# Fitting a nanobody to a Deinococcus DUF4279 protein

An arginine stands out at this site, set in a loop between a proline and an isoleucine, beside strands that mix charged and hydrophobic side chains. The target was a DUF4279 domain-containing protein from an unclassified Deinococcus, possibly just one domain of it, and the binder was a nanobody. Nothing was measured: all structures and outcomes here were computational predictions.

Target: MSTLSVKFVASGEFNVKDFTSIAGVSPTRCIEKGERFSNKIPRISEKNRWEYSLPRDSSDIDLDQQVARLTSVFTPNEKAIARFKEECDITYTVLCYFGKSKDSPMPSVFLTSETLSSLSRLRFDIDVDIIEN

Starting nanobody: QVQLVESGGGLVQAGGSLRLSCAASGYTNDDYVFGWFRQAPGKEREGVAAMYLSSGTALYADSVKGRFTISRDKGKNTVYLQMDSLKPEDTATYYCAAEKPIYGDDEMLHWGQGTQVTVSS

Numbering is sequential along each chain, without an antibody scheme. That arginine is the target's R43. Initially, the nanobody's framework and CDR2 met the target loop from K40 to E46, while CDR3 reached R43 and the strands. Each variant was built on the best design so far, called the baseline, and compared with it.

## 1. G104Y

CDR3 residue G104 made a backbone hydrogen bond to the target's R29. G104Y was predicted to be unfavorable for binding, and the baseline stayed. No reliable binding pose emerged. Glycine fits tight spaces and unusual backbone angles, and tyrosine may have been unable to do either.

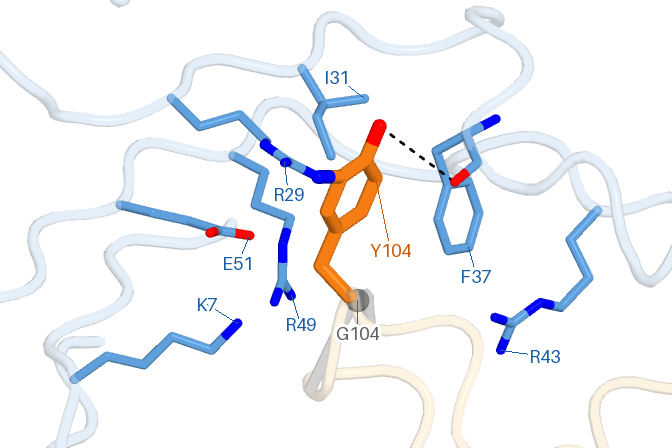
G104Y near the target's R29, R43 and R49, with the old side chain gray, the new one orange and target residues blue. Only one of the repeated predictions is pictured each time, with dashes for its possible hydrogen bonds; only those that persist from model to model count as bonds in the text.

## 2. V33T/I102Y

V33 in CDR1 rested against the target's R43. I102 in CDR3 touched target V9 and L95, and its backbone bonded to R49. The pair probably impaired binding, going by the prediction, and was dropped. The complex could not be placed with confidence. Tyrosine may have crowded the aliphatic patch, but the more polar threonine could also have been responsible.

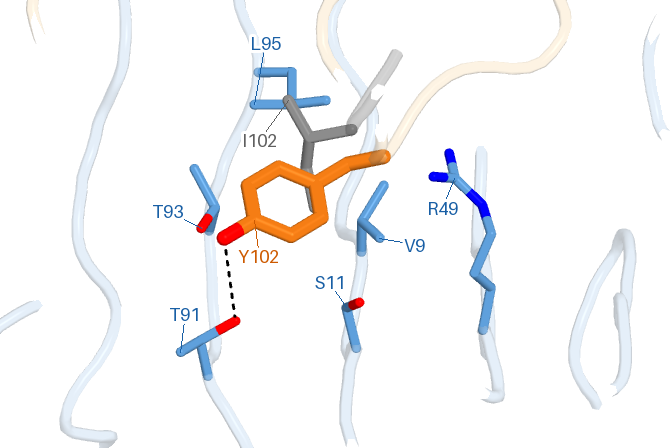
I102Y beside the target's V9, R49 and L95.

## 3. L109I

L109 in CDR3 lay against the target's Y97. Had the binder taken on L109I, the predicted result would have been essentially unchanged binding, so leucine stayed. Isoleucine found no lasting contact, while the binder's Y103 settled against target D129. The leucine's contact apparently contributed little.

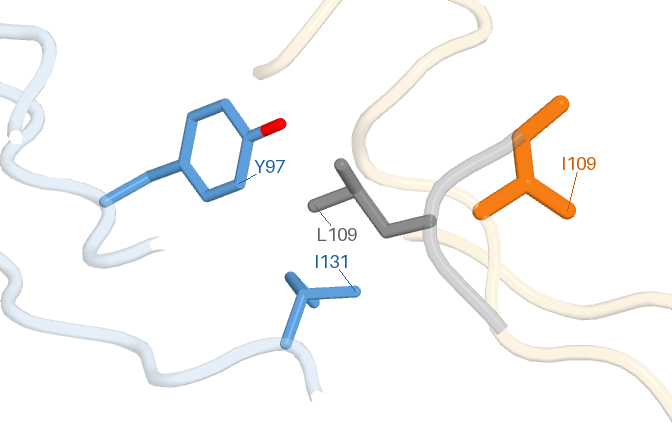
L109I with the target's Y97 and I131.

## 4. Y52L/G104P

Y52 in CDR2 hydrogen-bonded to the backbone of target I44 and leaned on E46, while G104 held its backbone bond to target R29. The predicted effect of the pair was unfavorable, and it was discarded. No dependable pose was found. Proline restricts the backbone and lacks an amide hydrogen, so it may have distorted CDR3, though its effect could not be separated from that of Y52L.

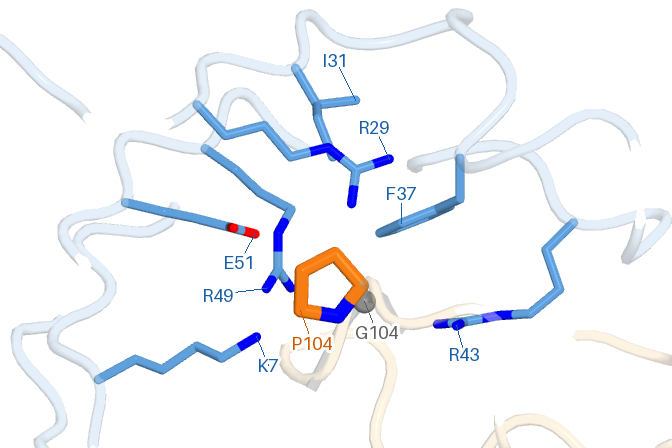
G104P among the target's K7, R29 and R49.

## 5. K100R

K100 in CDR3 formed a salt bridge with the target's D127. K100R was predicted to improve binding and became the baseline. Arginine kept that bridge and also reached target D129. Its broad guanidinium group can engage neighboring carboxylates together, which likely suited these aspartates better than lysine's compact amine.

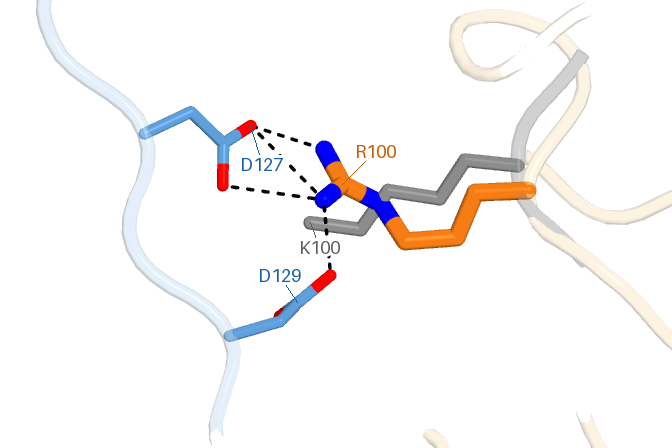
K100R facing the target's D127 and D129.

## 6. L109S

In this baseline, the binder's L109 touched target I131. With L109S, binding would have been expected to stay about the same, and the mutation was not kept. Serine had no persistent partner, and the binder's D105 gained a salt bridge to target R29. Again, a hydrophobic contact at 109 seemed dispensable.

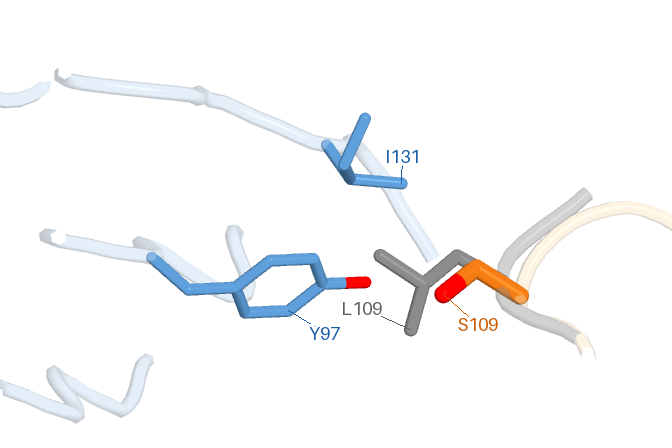
L109S near the target's Y97 and I131.

## 7. Y52F/Y103F

The binder's Y52 lay against target R43 and E46, hydrogen-bonding to R43 and the I44 backbone. Y103 in CDR3 touched target L95 and Y97, bonded to D129, and used its backbone to bond to K7 and R49. The computed effect was unfavorable for binding, so both tyrosines stayed. The pose became uncertain. Removing the hydroxyls may have left nonpolar rings against polar partners, but which position mattered was unresolved.

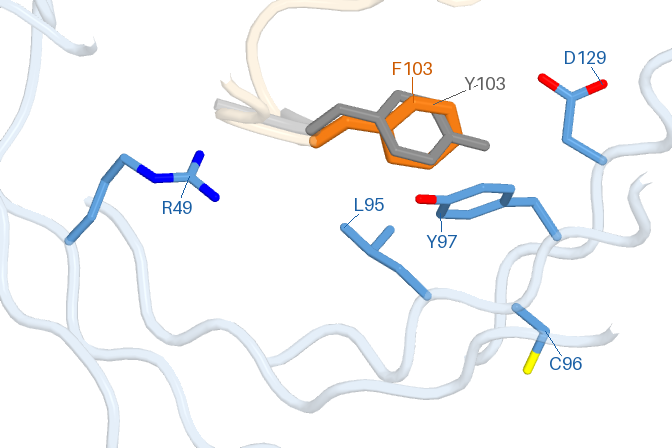
Y103F beside the target's L95, Y97 and D129.

## 8. E107D

E107 in CDR3 had no consistent contact with the target. E107D probably made no difference to predicted binding and was set aside. Aspartate found no partner either, so shortening this acid apparently cost nothing and gained nothing.

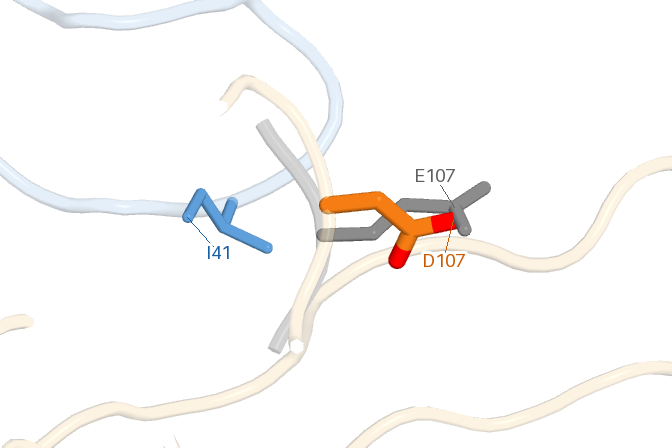
E107D near the target's I41.

## 9. E107D/M108F

Neither E107 nor its CDR3 neighbor M108 engaged the target consistently. Putting both mutations into the binder gave a large predicted improvement in binding, and a new baseline.

F108 settled against target I41, and D107 formed a salt bridge with target K40. The binder's A50 also met I41, while its Y103 and L109 gained contact with target D129 and Y97, respectively. Since E107D alone had been neutral, phenylalanine was evidently needed, although the aspartate may have helped in its company. The rigid ring plausibly closed a hydrophobic cluster around I41 and positioned D107.

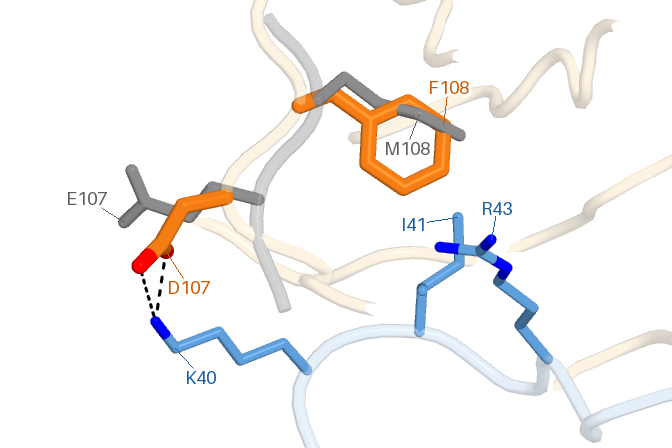
E107D/M108F with the target's K40, I41 and R43.

## 10. R100K/L109R

The binder's R100 bridged target D127 and D129, and L109 touched target Y97. The predicted effect of this pair was strongly unfavorable, and it was rejected. K100 reached only D127, while R109 lay against Y97 and I131. The binder's A50 lost target I41, and Y103 lost D129. Giving up arginine's reach at 100 fitted the lesson of variant 5, but a charge at 109 may have added to the damage.

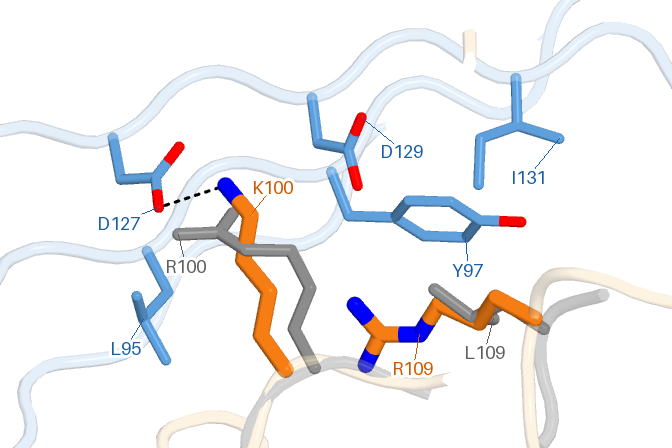
R100K/L109R by the target's Y97, D127, D129 and I131.

## 11. Y52S/L109S

The binder's Y52 still contacted target R43, I44 and E46, and L109 rested on target Y97. The double mutation probably improved binding, according to the model, and was carried forward. S52 only grazed E46, and S109 only brushed Y97, so the contacts did not explain the gain. L109S had been neutral on an earlier baseline, hinting that a small polar residue at 52 helped, but Y52S was never tested alone.

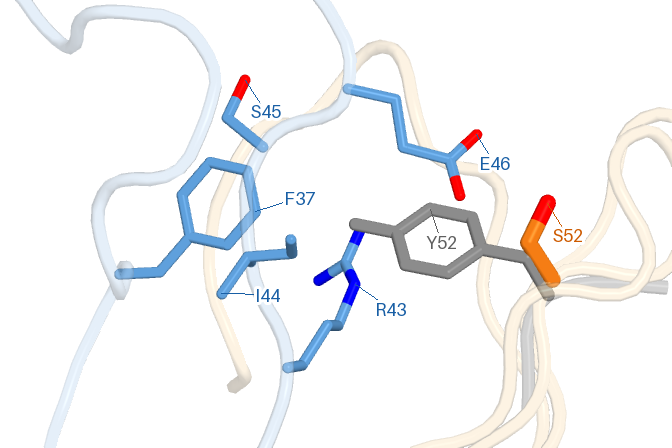
Y52S beside the target's R43, I44 and E46.

## 12. F108V

The binder's F108 sat against target I41. Had F108V been adopted, the predicted result would have been a large loss of binding, so phenylalanine stayed. Valine touched target Y97 and I131 instead. The binder's A50 lost I41, D105 lost its backbone bond to target R43, and D106 lost contact with target S38. New salt bridges, from binder E99 to R43 and D105 to target R29, did not compensate. Valine was probably too short to complete the I41 cluster.

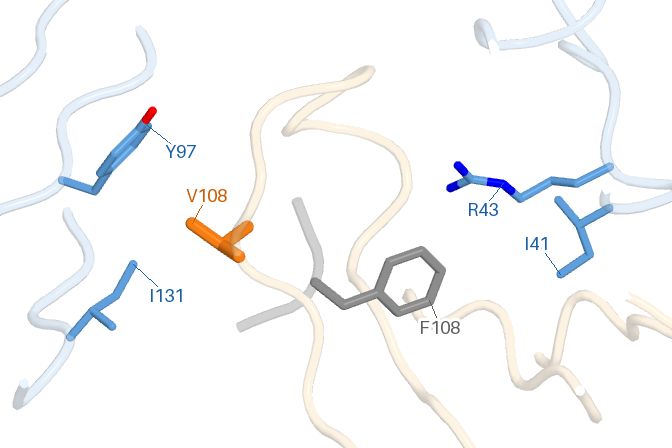
F108V with the target's I41, R43, Y97 and I131.

## 13. Y103K

The binder's Y103 touched target L95, Y97 and D129, hydrogen-bonding to D129 and, through its backbone, to K7. Y103K was predicted to be favorable for binding and became the baseline.

Lysine retained the K7 bond and the Y97 contact. Elsewhere, binder S52 bonded to target E46, binder E99 bonded to Y97, and binder I102 touched target V9. A positive charge may have suited the nearby aspartates, but K103 formed no salt bridge, so the benefit may instead have come from letting the neighbors settle.

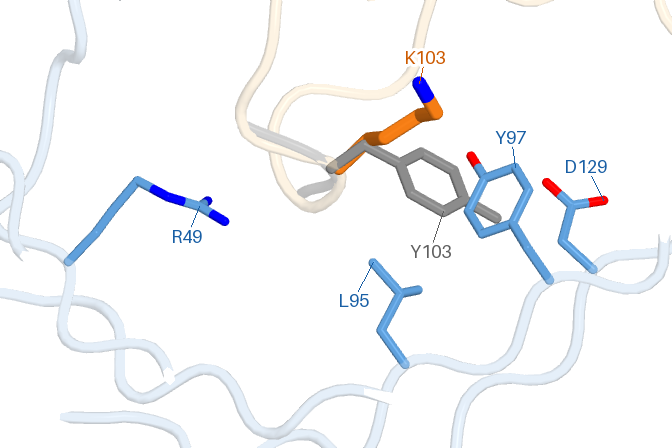
Y103K near the target's L95, Y97 and D129.

## 14. E99Q/R100K

In CDR3, E99 hydrogen-bonded to target Y97, and R100 paired with target D127 and D129. These mutations were predicted to impair binding severely and were dropped. Q99 and K100 both made only glancing contact with target R43. The binder's K103 took over the aspartates but lost its backbone bond to target K7, while G104 and D106 lost their bonds to target R29 and the S38 backbone. CDR3 seemed to have shifted, and either mutation could have caused that.

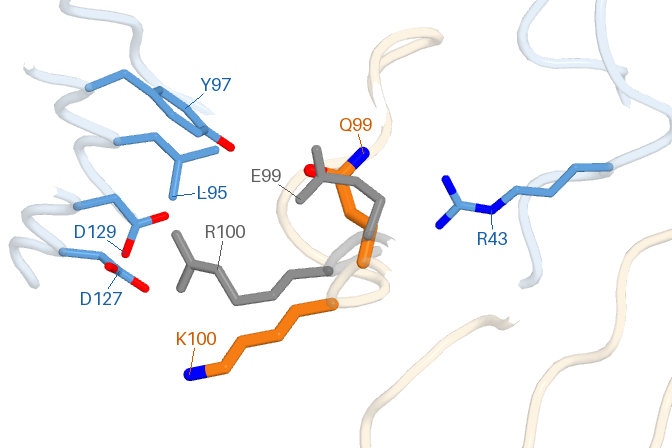
E99Q/R100K among the target's R43, Y97, D127 and D129.

## 15. E99M/D107T

The binder's E99 bonded to target Y97, and D107 formed a salt bridge with target K40. Making both changes would have brought a large predicted loss of binding, so the baseline stood. M99 lay against target R43, and T107 had no stable partner. Binder residues S52, I102 and D106 also lost their interactions with target E46, V9 and K40, respectively. Removing acids near a basic loop likely hurt, though neither mutation was isolated.

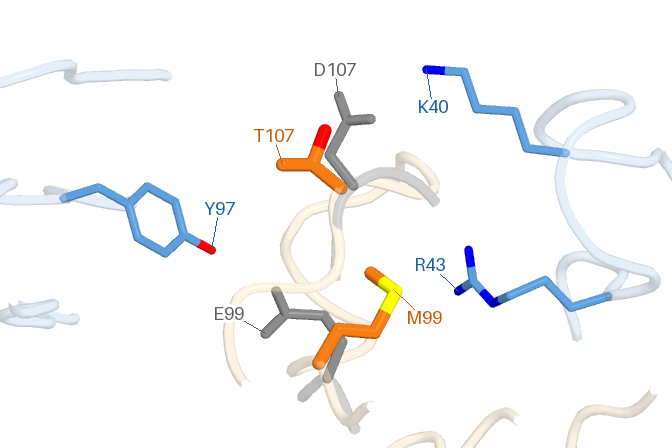
E99M/D107T with the target's K40, R43 and Y97.

## 16. S55V

S55 in CDR2 hydrogen-bonded to the target's E46. S55V came out neutral for predicted binding and was not retained. Valine rested against E46 without bonding, and the binder's T57 also lost its bond to that glutamate. These polar contacts were perhaps worth little because water could replace them.

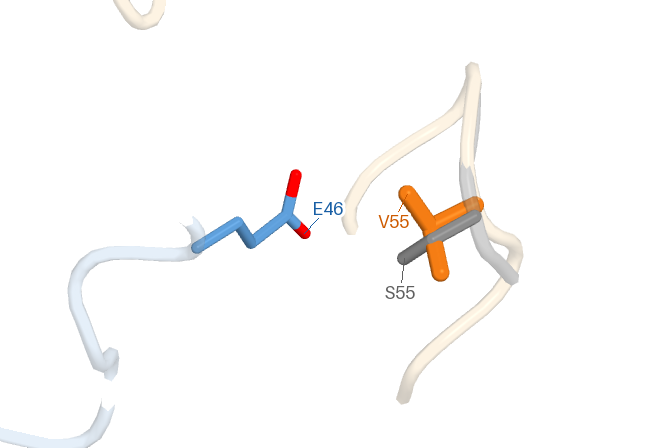
S55V beside the target's E46.

## 17. S52Y/F108Y

The binder's S52 bonded to target E46, and F108 lay against target I41. The pair probably weakened binding greatly, as modelled, and was rejected. Y52 recovered its earlier contacts with target R43, I44 and E46, but Y108 moved from I41 to R43. The binder's A50 lost I41, and E99 and D106 lost their bonds to target Y97 and the S38 backbone. The hydroxyl at 108 may have been unwelcome in the hydrophobic cluster, or the two tyrosines may have crowded R43.

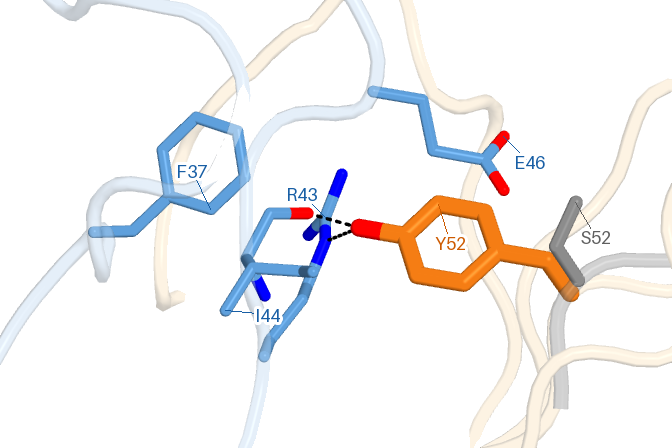
S52Y near the target's R43, I44 and E46.

## What the predictions favor

The best design came from variant 13 and carried Y52S/K100R/Y103K/E107D/M108F/L109S. It had a confidently modelled interface and far better predicted binding than the starting nanobody.

Final nanobody: QVQLVESGGGLVQAGGSLRLSCAASGYTNDDYVFGWFRQAPGKEREGVAAMSLSSGTALYADSVKGRFTISRDKGKNTVYLQMDSLKPEDTATYYCAAERPIKGDDDFSHWGQGTQVTVSS

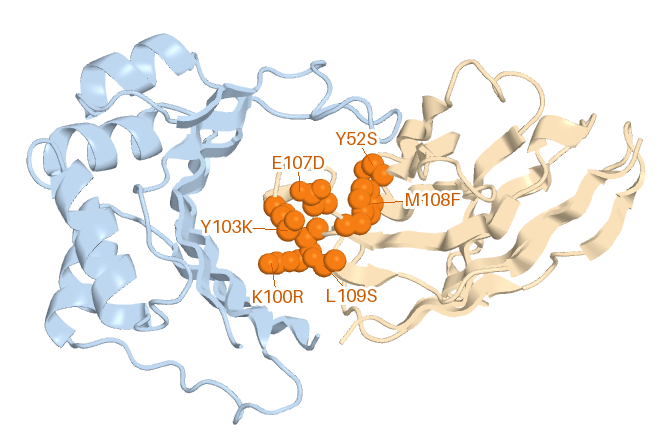
The whole final complex, with the target pale blue, the binder pale orange and side chains that differ from the start as orange spheres.

The predictions favored a hydrophobic enclosure for target I41, supplied by binder F37, A50 and especially F108. They also favored arginine at binder position 100, spanning target D127 and D129. Around these anchors, the best design matched the basic target loop with acids, pairing D106 with R43 and D107 with K40, while binder E99 bonded to target Y97.

The backbone of binder residues 101 to 104 bonded to target R49, K7 and R29, with glycine retained at 104 and an aliphatic I102 against target V9. Lysine was preferred to tyrosine at 103. Small polar CDR2 residues faced target E46, although 55 accepted valine, and 109 tolerated leucine, isoleucine or serine.

The clearest things to avoid were valine at 108, tyrosine at 104 and lysine in place of R100. Proline at 104, tyrosine at 102 or 108, and loss of the acids at 99 or 107 also accompanied weaker predicted binding, but only alongside other mutations, so those warnings were less certain.